# Varying a minibinder against Lsr2

The target was the nucleoid-associated protein Lsr2 from Actinomycetes.

Target sequence: MARKVVTLLADDLDGSEASETIQFAFDGTEYEIDLNEAHANELRSALSRYTNVARKTSGGRGRPAGRKTTTGGTDSKAIRQWALDNGLQVNTRGRIQAEIVEKYQAAH

Starting minibinder: SFHVRIRMERRDGRYVMTIILGENGKKEVELTVAVRATRRTRRLLMEMASELYRAKSMREAMKIMYRYEKKLMGRRAAEKMYRAFMQ

Backbone model:
């Protein structure tokens, strides 16, 4: 039997249909906003003059993990996805098997 | 036979309602609507749910969802939903 699924998300500013969700951070606080196309374009335009000249930060763990470690950890989410993409058996929860971590590190 | 399942939660300042419609193990339709949590959106979602529980067919239920989605998010969103379910 065919199942049809639709998800509709409202724009946080005016209630119309949002076309995307934008995540941003300002002054150490993370925000998430649902916006229609026009509002998303406005937000990007308003920010572009700053993002064009700002220094992008890069590191081992991004904010989606919710924490940044100064010692630099291996991103377990990236390792799981890599293992799946390469046909390796990997735990879906908990600690990643040491064998998989070693293979990941050898390939990167 | 026709059946309706509806679930609603409030999360992060939004109402999220999931509506599942089906007929005797055939064609199943699932709509998820997420809107800012206000007195108006709560009232519209609760009214839609009440009408859907009284609906007797997939066709009737889809007309109800179209009317309320138009009120919630406008005609374009309602048309998008309708086209997706009619394919």
């Amino acid at each position: 039997m065919a199942r049809k699924v639709v998800t509709l998300l409202a724009d946080d500013l005016d209630g119309s249909e949002a076309s995307e969700t934008i995540q941003f951070a300002f002054d150490g606080t993370e925000y998430e906003i649902d916006l229609n196309e026009a509002h998303a374009n406005e937000l990007r335009s308003a920010l572009s003059r700053y993002t064009n000249v700002a220094r992008k930060t890069s590191g081992g763990r991004g904010r989606p993990a919710g924490r940044k470690t100064t010692t630099g950890g291996t991103d377990s989410k990236a390792i799981r996805q890599w293992a799946l993409d390469n046909g390796l058996q990997v735990n879906t929860r908990g600690r990643i098997q040491a064998e998989i971590v070693e293979k990941y590190q050898a390939a990167h | 036979s026709f059946h309706v399942r509806i679930r609603m939660e409030r999360r992060d300042g939004r109402y999220v309602m999931t509506i599942i419609l089906g007929e005797n193990g055939k064609k199943e339709v699932e709509l998820t609507v997420a809107v800012r949590a206000t007195r108006r959106t709560r009232r519209l979602l609760m009214e839609m749910a009440s009408e859907l529980y009284r609906a007797k067919s997939m066709r009737e239920a889809m007309k109800i969802m179209y009317r309320y989605e138009k009120k919630l998010m406008g005609r374009r969103a309602a048309e998008k939903m309708y086209r997706a379910f009619m394919q």

All the structures and binding effects described here were predicted by computation, and none was measured.

## 1. M73->A

The first mutation, M73->A in the binder's second helix, ranked worse than the start. Alanine cut a long hydrophobic side chain down to a methyl group, but neither design could be placed reliably on Lsr2, so no particular contact could be blamed. The starting design remained the current lead.

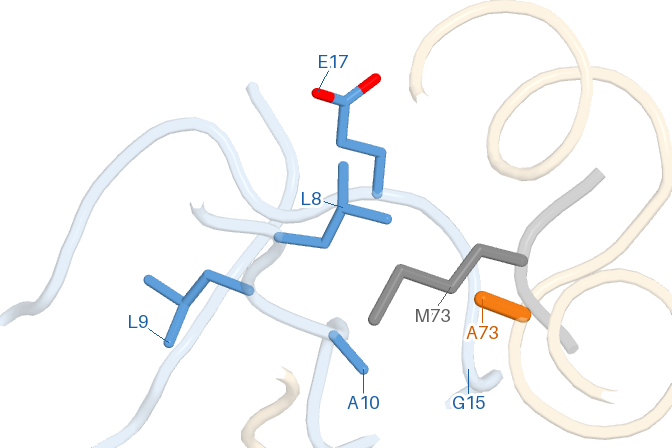
M73->A, with the old side chain in gray, the new one in orange, and target L8, L9, A10, G15 and E17 in blue. Throughout, dashed lines are the polar contacts of just the one model drawn; only those that persist from model to model count as bonds in the text.

## 2. V35->W

With V35->W, in the binder's third strand, computed binding went down. A bulky ring system replaced a compact side chain well suited to strands. The binder had no dependable pose before or after, which left the cause open, and valine stayed.

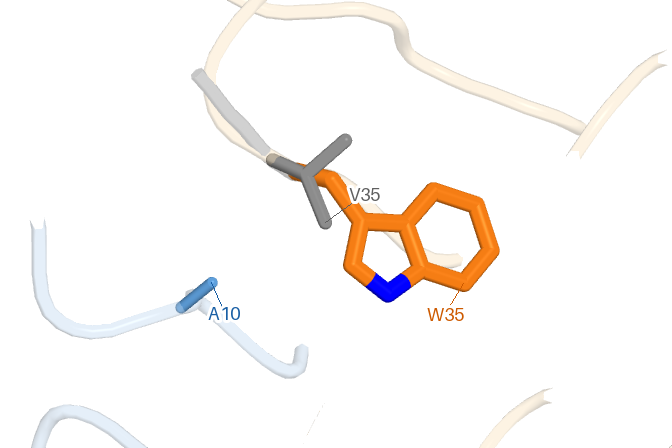
V35->W near target A10, with the old binder laid onto the new pose.

## 3. K27->R

K27->R, also in the third strand, ranked better and became the current lead. Where the lysine version had no clear position on Lsr2, R27 now rested against target A2. Both side chains are positive, so any local benefit presumably came from arginine's reach or shape.

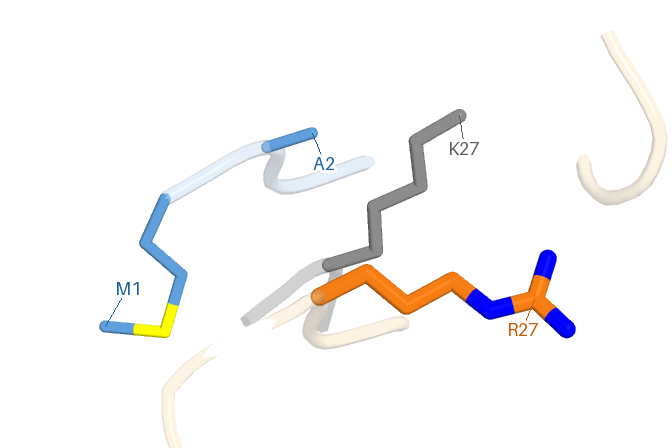
K27->R beside target M1 and A2.

## 4. R27->V + V35->R

Next came R27->V + V35->R, and computed binding fell. In the current lead, these third-strand residues lay against target A2 and A10, respectively; the variant had no trustworthy placement. Shortening residue 27 or putting a charge beside the target's nonpolar A10 could each have hurt. Neither mutation was kept.

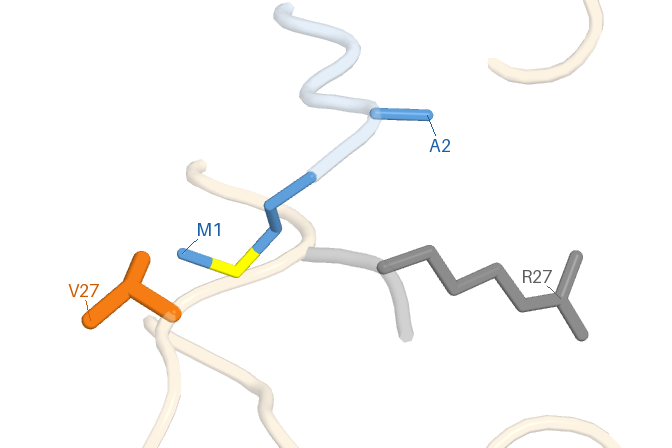
R27->V near target M1 and A2, with the variant laid onto the earlier design's pose.

## 5. D12->R

The loop mutation D12->R sent computed binding up sharply. Binder D12 had sat close to target E32, one negative charge facing another, whereas R12 formed a salt bridge with that glutamate. Turning repulsion into attraction most likely explained the size of the gain, and this design became the current lead.

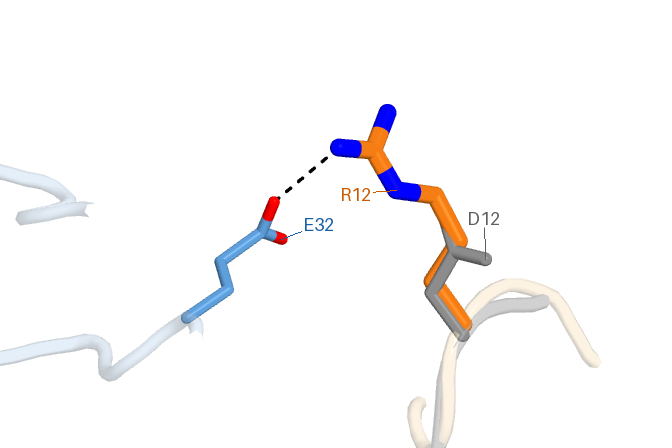
D12->R beside target E32.

## 6. T32->K + L72->I

The pair T32->K + L72->I ranked worse and was set aside. In the binder's third strand, lysine kept threonine's backbone hydrogen bonds to target V6 and L8 and its contact with T7. In the second helix, isoleucine grazed target G15 just as leucine had.

Elsewhere, binder I20, E28 and E30 came to lie against target R3, while E28 lost a backbone hydrogen bond to target A2. None of this showed which mutation caused the drop.

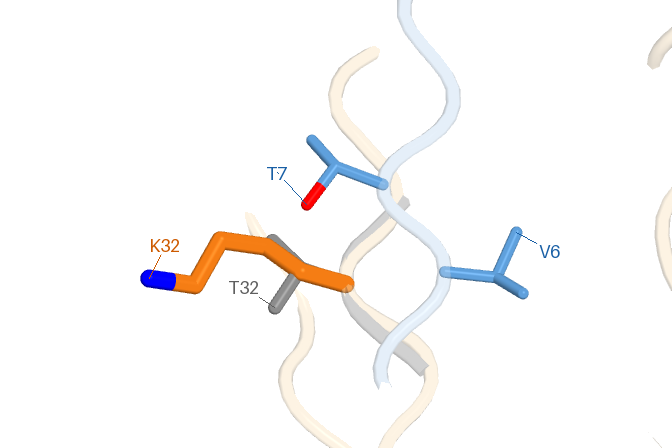
T32->K near target V6 and T7, with the old binder laid onto the new pose.

## 7. R27->E + T32->R

Computed binding held about level with R27->E + T32->R, so the current lead stood. Binder R27 had only brushed target M1 and A2, whereas E27 made a salt bridge with target R3. Binder R32 preserved threonine's contacts, and F85 gained a backbone hydrogen bond to target K4.

But binder E28 gave up its own bridge to target R3 and its backbone bond to A2. One glutamate had taken over from its neighbor, and the gains and losses may have cancelled.

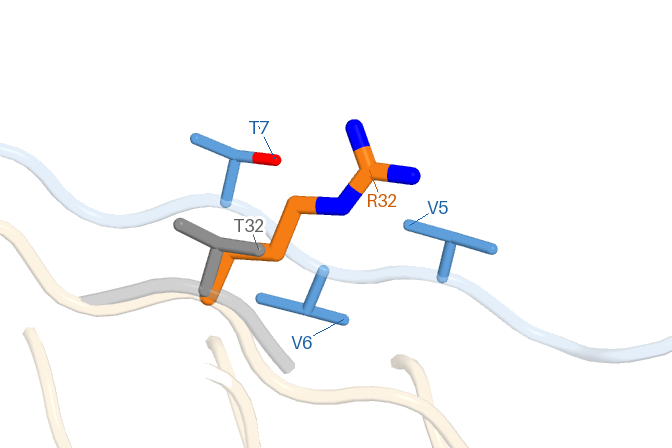
T32->R alongside target V5, V6 and T7.

## 8. R14->P

R14->P, in the binder's second strand, ranked far worse. Arginine had formed salt bridges with target E32 and D34, and the proline variant could no longer be positioned with any certainty. Proline has no charge and lacks the backbone amide hydrogen that strands use for pairing, so both attraction and fold may have suffered. R14 was retained.

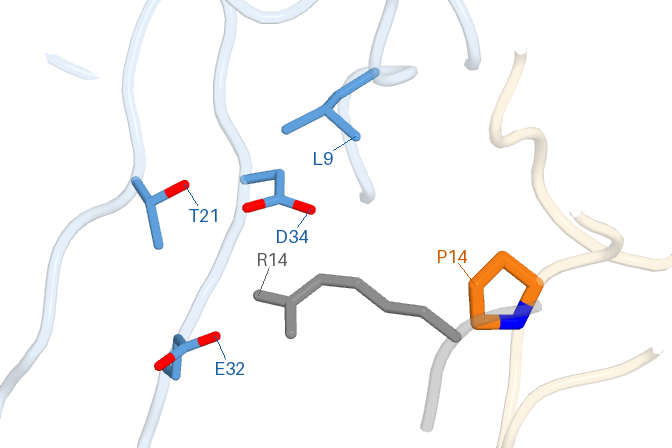
R14->P with target L9, T21, E32 and D34.

## 9. T32->R

On its own, T32->R ranked about the same and was not adopted. The backbone bonds to target V6 and L8 persisted, as did the contact with T7. Binder I20 gained a contact with target R3, but like charges also drew close: binder R5 to target R3, and binder R27 to target K4. Arginine seemed to add little to a pairing made through the backbone.

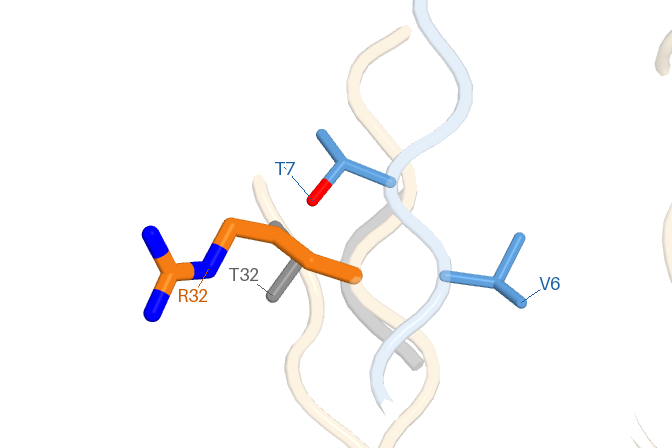
T32->R next to target V6 and T7.

## 10. F85->W

In the binder's third helix, F85->W brought computed binding down. Phenylalanine had nestled against target K4 and V6, and tryptophan held only V6. The pose also shifted, with binder E28 now leaning on target R3. The larger ring probably fitted poorly in the original arrangement, and the current lead kept F85.

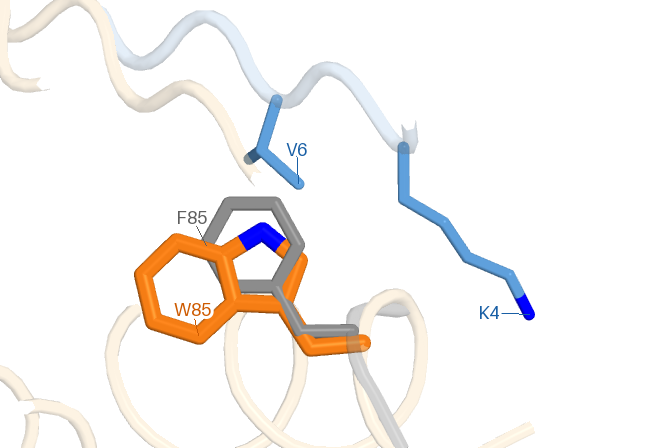
F85->W near target K4 and V6, with the old binder laid onto the new pose.

## 11. R12->M

Back in the binder's loop, R12->M ranked worse and was dropped. The salt bridge with target E32 gave way to a glancing contact. Methionine is long but neutral, so this step suggested that the positive charge had value of its own, beyond relieving the original aspartate's repulsion.

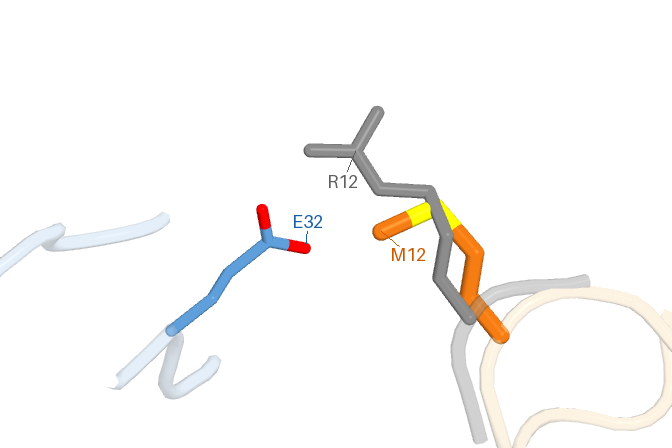
R12->M beside target E32.

## 12. T32->Y

Computed binding went down with T32->Y. Tyrosine maintained the backbone bonds to target V6 and L8 and touched V5 as well as T7, while binder M81 met target V6. However, binder E28 lost its salt bridge to target R3, which may have outweighed the added packing. Threonine stayed.

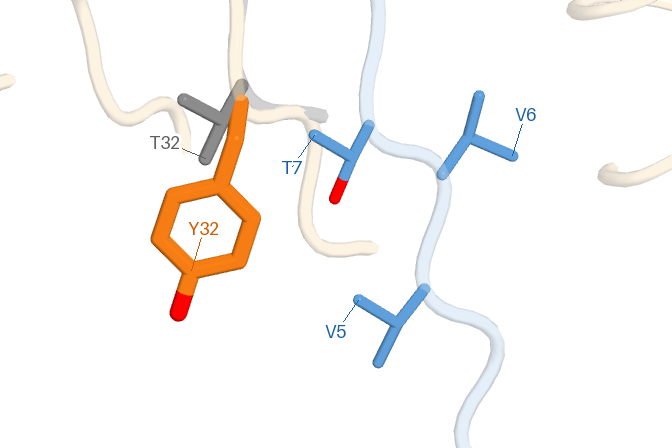
T32->Y alongside target V5, V6 and T7.

## 13. E69->K

The charge reversal E69->K, in the second helix, ranked far worse and was discarded. Glutamate had rested against target L8, and with lysine no reliable complex emerged. That contact alone did not explain so large a loss, though an added positive charge might have unsettled a binder already rich in lysine and arginine.

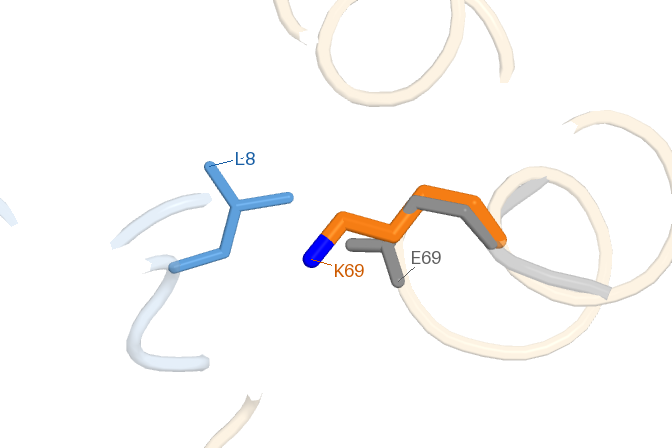
E69->K near target L8, with the variant laid onto the earlier design's pose.

## 14. K26->E

The opposite reversal, K26->E in the third strand, left computed binding essentially unchanged. Both residues made a backbone hydrogen bond with target A2, and binder E28 picked up some packing against target R3. A main-chain bond needs no particular side-chain charge, which probably explained the tolerance. The current lead kept K26.

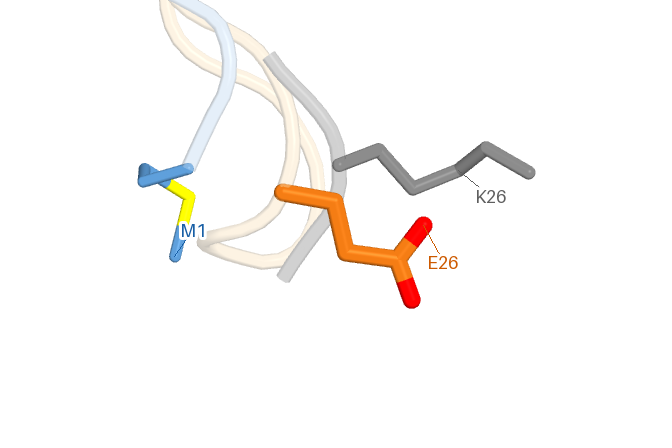
K26->E beside target M1.

## 15. V33->K

With V33->K, computed binding dropped steeply. This third-strand valine had made only light contact with target L8, yet the lysine variant had no well-defined place on Lsr2. A charge may have been costly beside that leucine, or valine may have supported the binder's own fold. The mutation went no further.

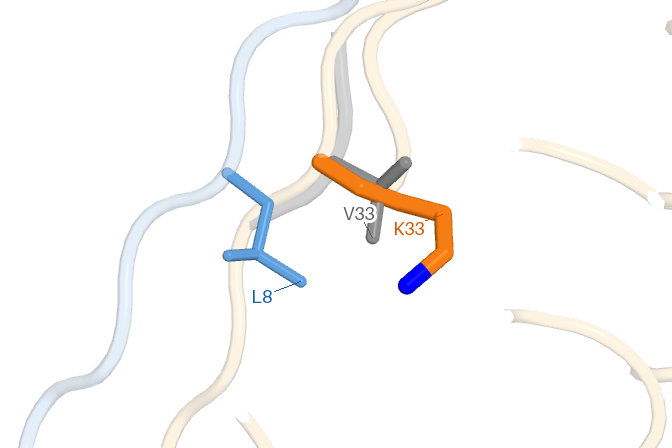
V33->K next to target L8.

## 16. R27->E + E69->T

The combination R27->E + E69->T ranked better, and both mutations entered the current lead. Binder residue 27 traded faint contacts with target M1 and A2 for a faint one with R3, while T69 touched target L8 more lightly than glutamate had. In the third helix, binder M81 settled against target V6, and F85 gained a backbone hydrogen bond to target K4. Binder E28 lost its backbone bond to target A2 and its bridge to R3.

The benefit may therefore have come from better seating of that helix. R27->E had brought no net gain in step 7, which hinted at E69->T, but neither was tested alone.

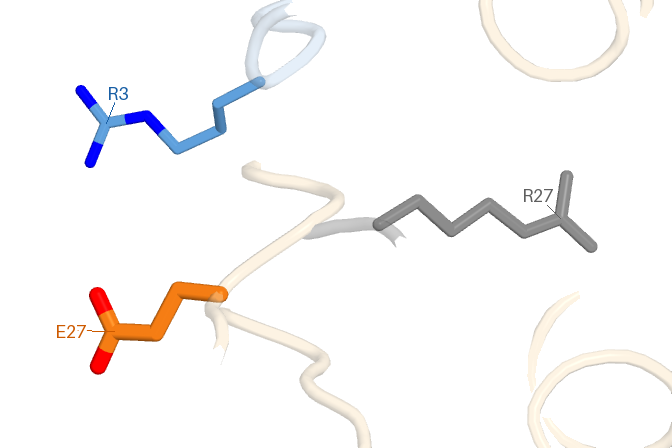
R27->E near target R3, with the old binder laid onto the new pose.

## 17. V29->Y

V29->Y, in the third strand, ranked about level with the current lead and was not carried forward. Valine had skimmed target R3 and K4, whereas tyrosine lay more fully against K4. Covering a flexible, charged side chain perhaps offered little reward.

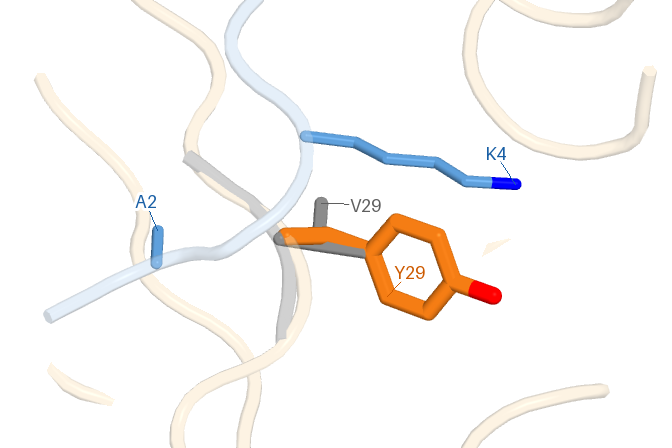
V29->Y with target A2 and K4.

## 18. R14->Y + T32->S

Computed binding went far down with R14->Y + T32->S, and the pair was rejected. Tyrosine lost arginine's bridges to target E32 and D34 and found no lasting partner on Lsr2. Binder R12 lost its bridge to target E32 too. Serine preserved threonine's contacts with target V6, T7 and L8, and binder M73 gained one with target L9.

The lost charge pairs were the likeliest cause, in keeping with step 8, although a cost from serine could not be excluded.

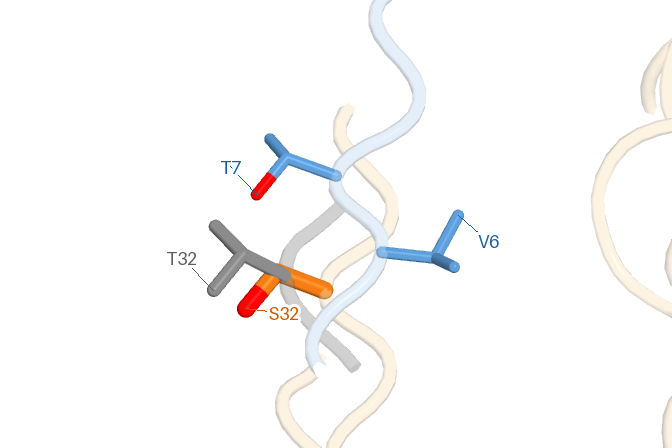
T32->S next to target V6 and T7.

## 19. F85->I

F85->I made little difference to computed binding, so phenylalanine stayed. It had contacted target K4, V5 and V6 and made a backbone hydrogen bond to K4; isoleucine retained only the V6 contact. Binder M81 meanwhile switched from target V6 to L8. Taken with step 10, this suggested that a hydrophobic group against target V6 sufficed, provided it was not too bulky.

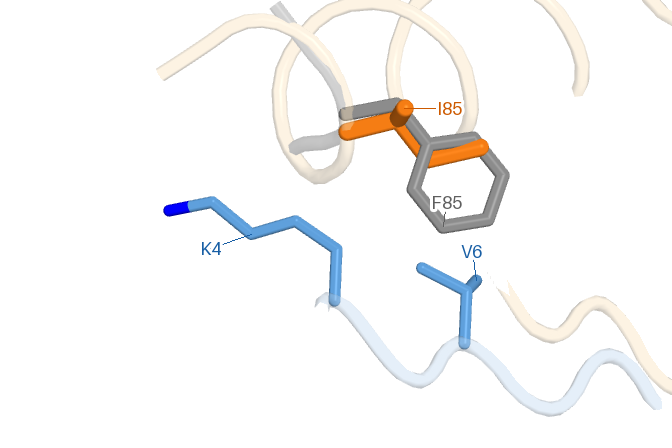
F85->I near target K4 and V6, with the old binder laid onto the new pose.

## The final design and what the predictions favored

The best design carried D12->R + K27->E + E69->T. It ranked far better than the start and had a confidently predicted interface.

Final sequence: SFHVRIRMERRRGRYVMTIILGENGKEEVELTVAVRATRRTRRLLMEMASELYRAKSMREAMKIMYRYTKKLMGRRAAEKMYRAFMQ

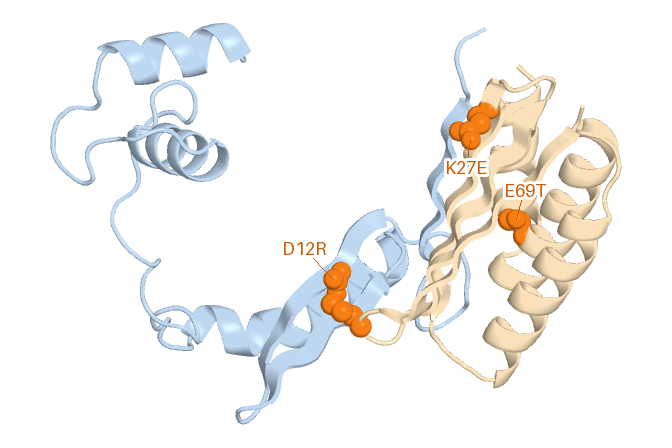
The whole final complex, with Lsr2 in pale blue, the binder in pale orange, and side chains that differ from the start as orange spheres.

So what did Lsr2 want from a binder? The predictions favored a strand paired with its own: binder E28, E30, T32 and A34 made backbone hydrogen bonds along target K4, V6, L8 and A10. Hydrophobic side chains accompanied that pairing, with binder L31, V35, M73, M81 and F85 together covering target V6, L8 and A10. At binder position 85, phenylalanine and isoleucine ranked alike, while tryptophan appeared too large.

The predictions also favored matched charges, above all arginines at binder positions 12 and 14, facing the acidic patch of target E32 and D34. Further salt bridges, never probed by mutation, joined binder E30 to target R3 and binder K80 to target E17. Binder E27 and T69 were favored as a pair.

The changes to avoid, by these predictions, were an acid at binder position 12, the loss of either arginine, and lysine at 33 or 69. Trimming M73 to alanine or enlarging V35 to tryptophan was also unfavorable in the starting design. Extra contact alone was not enough, since tyrosine at binder position 29 or 32 added packing without raising computed binding.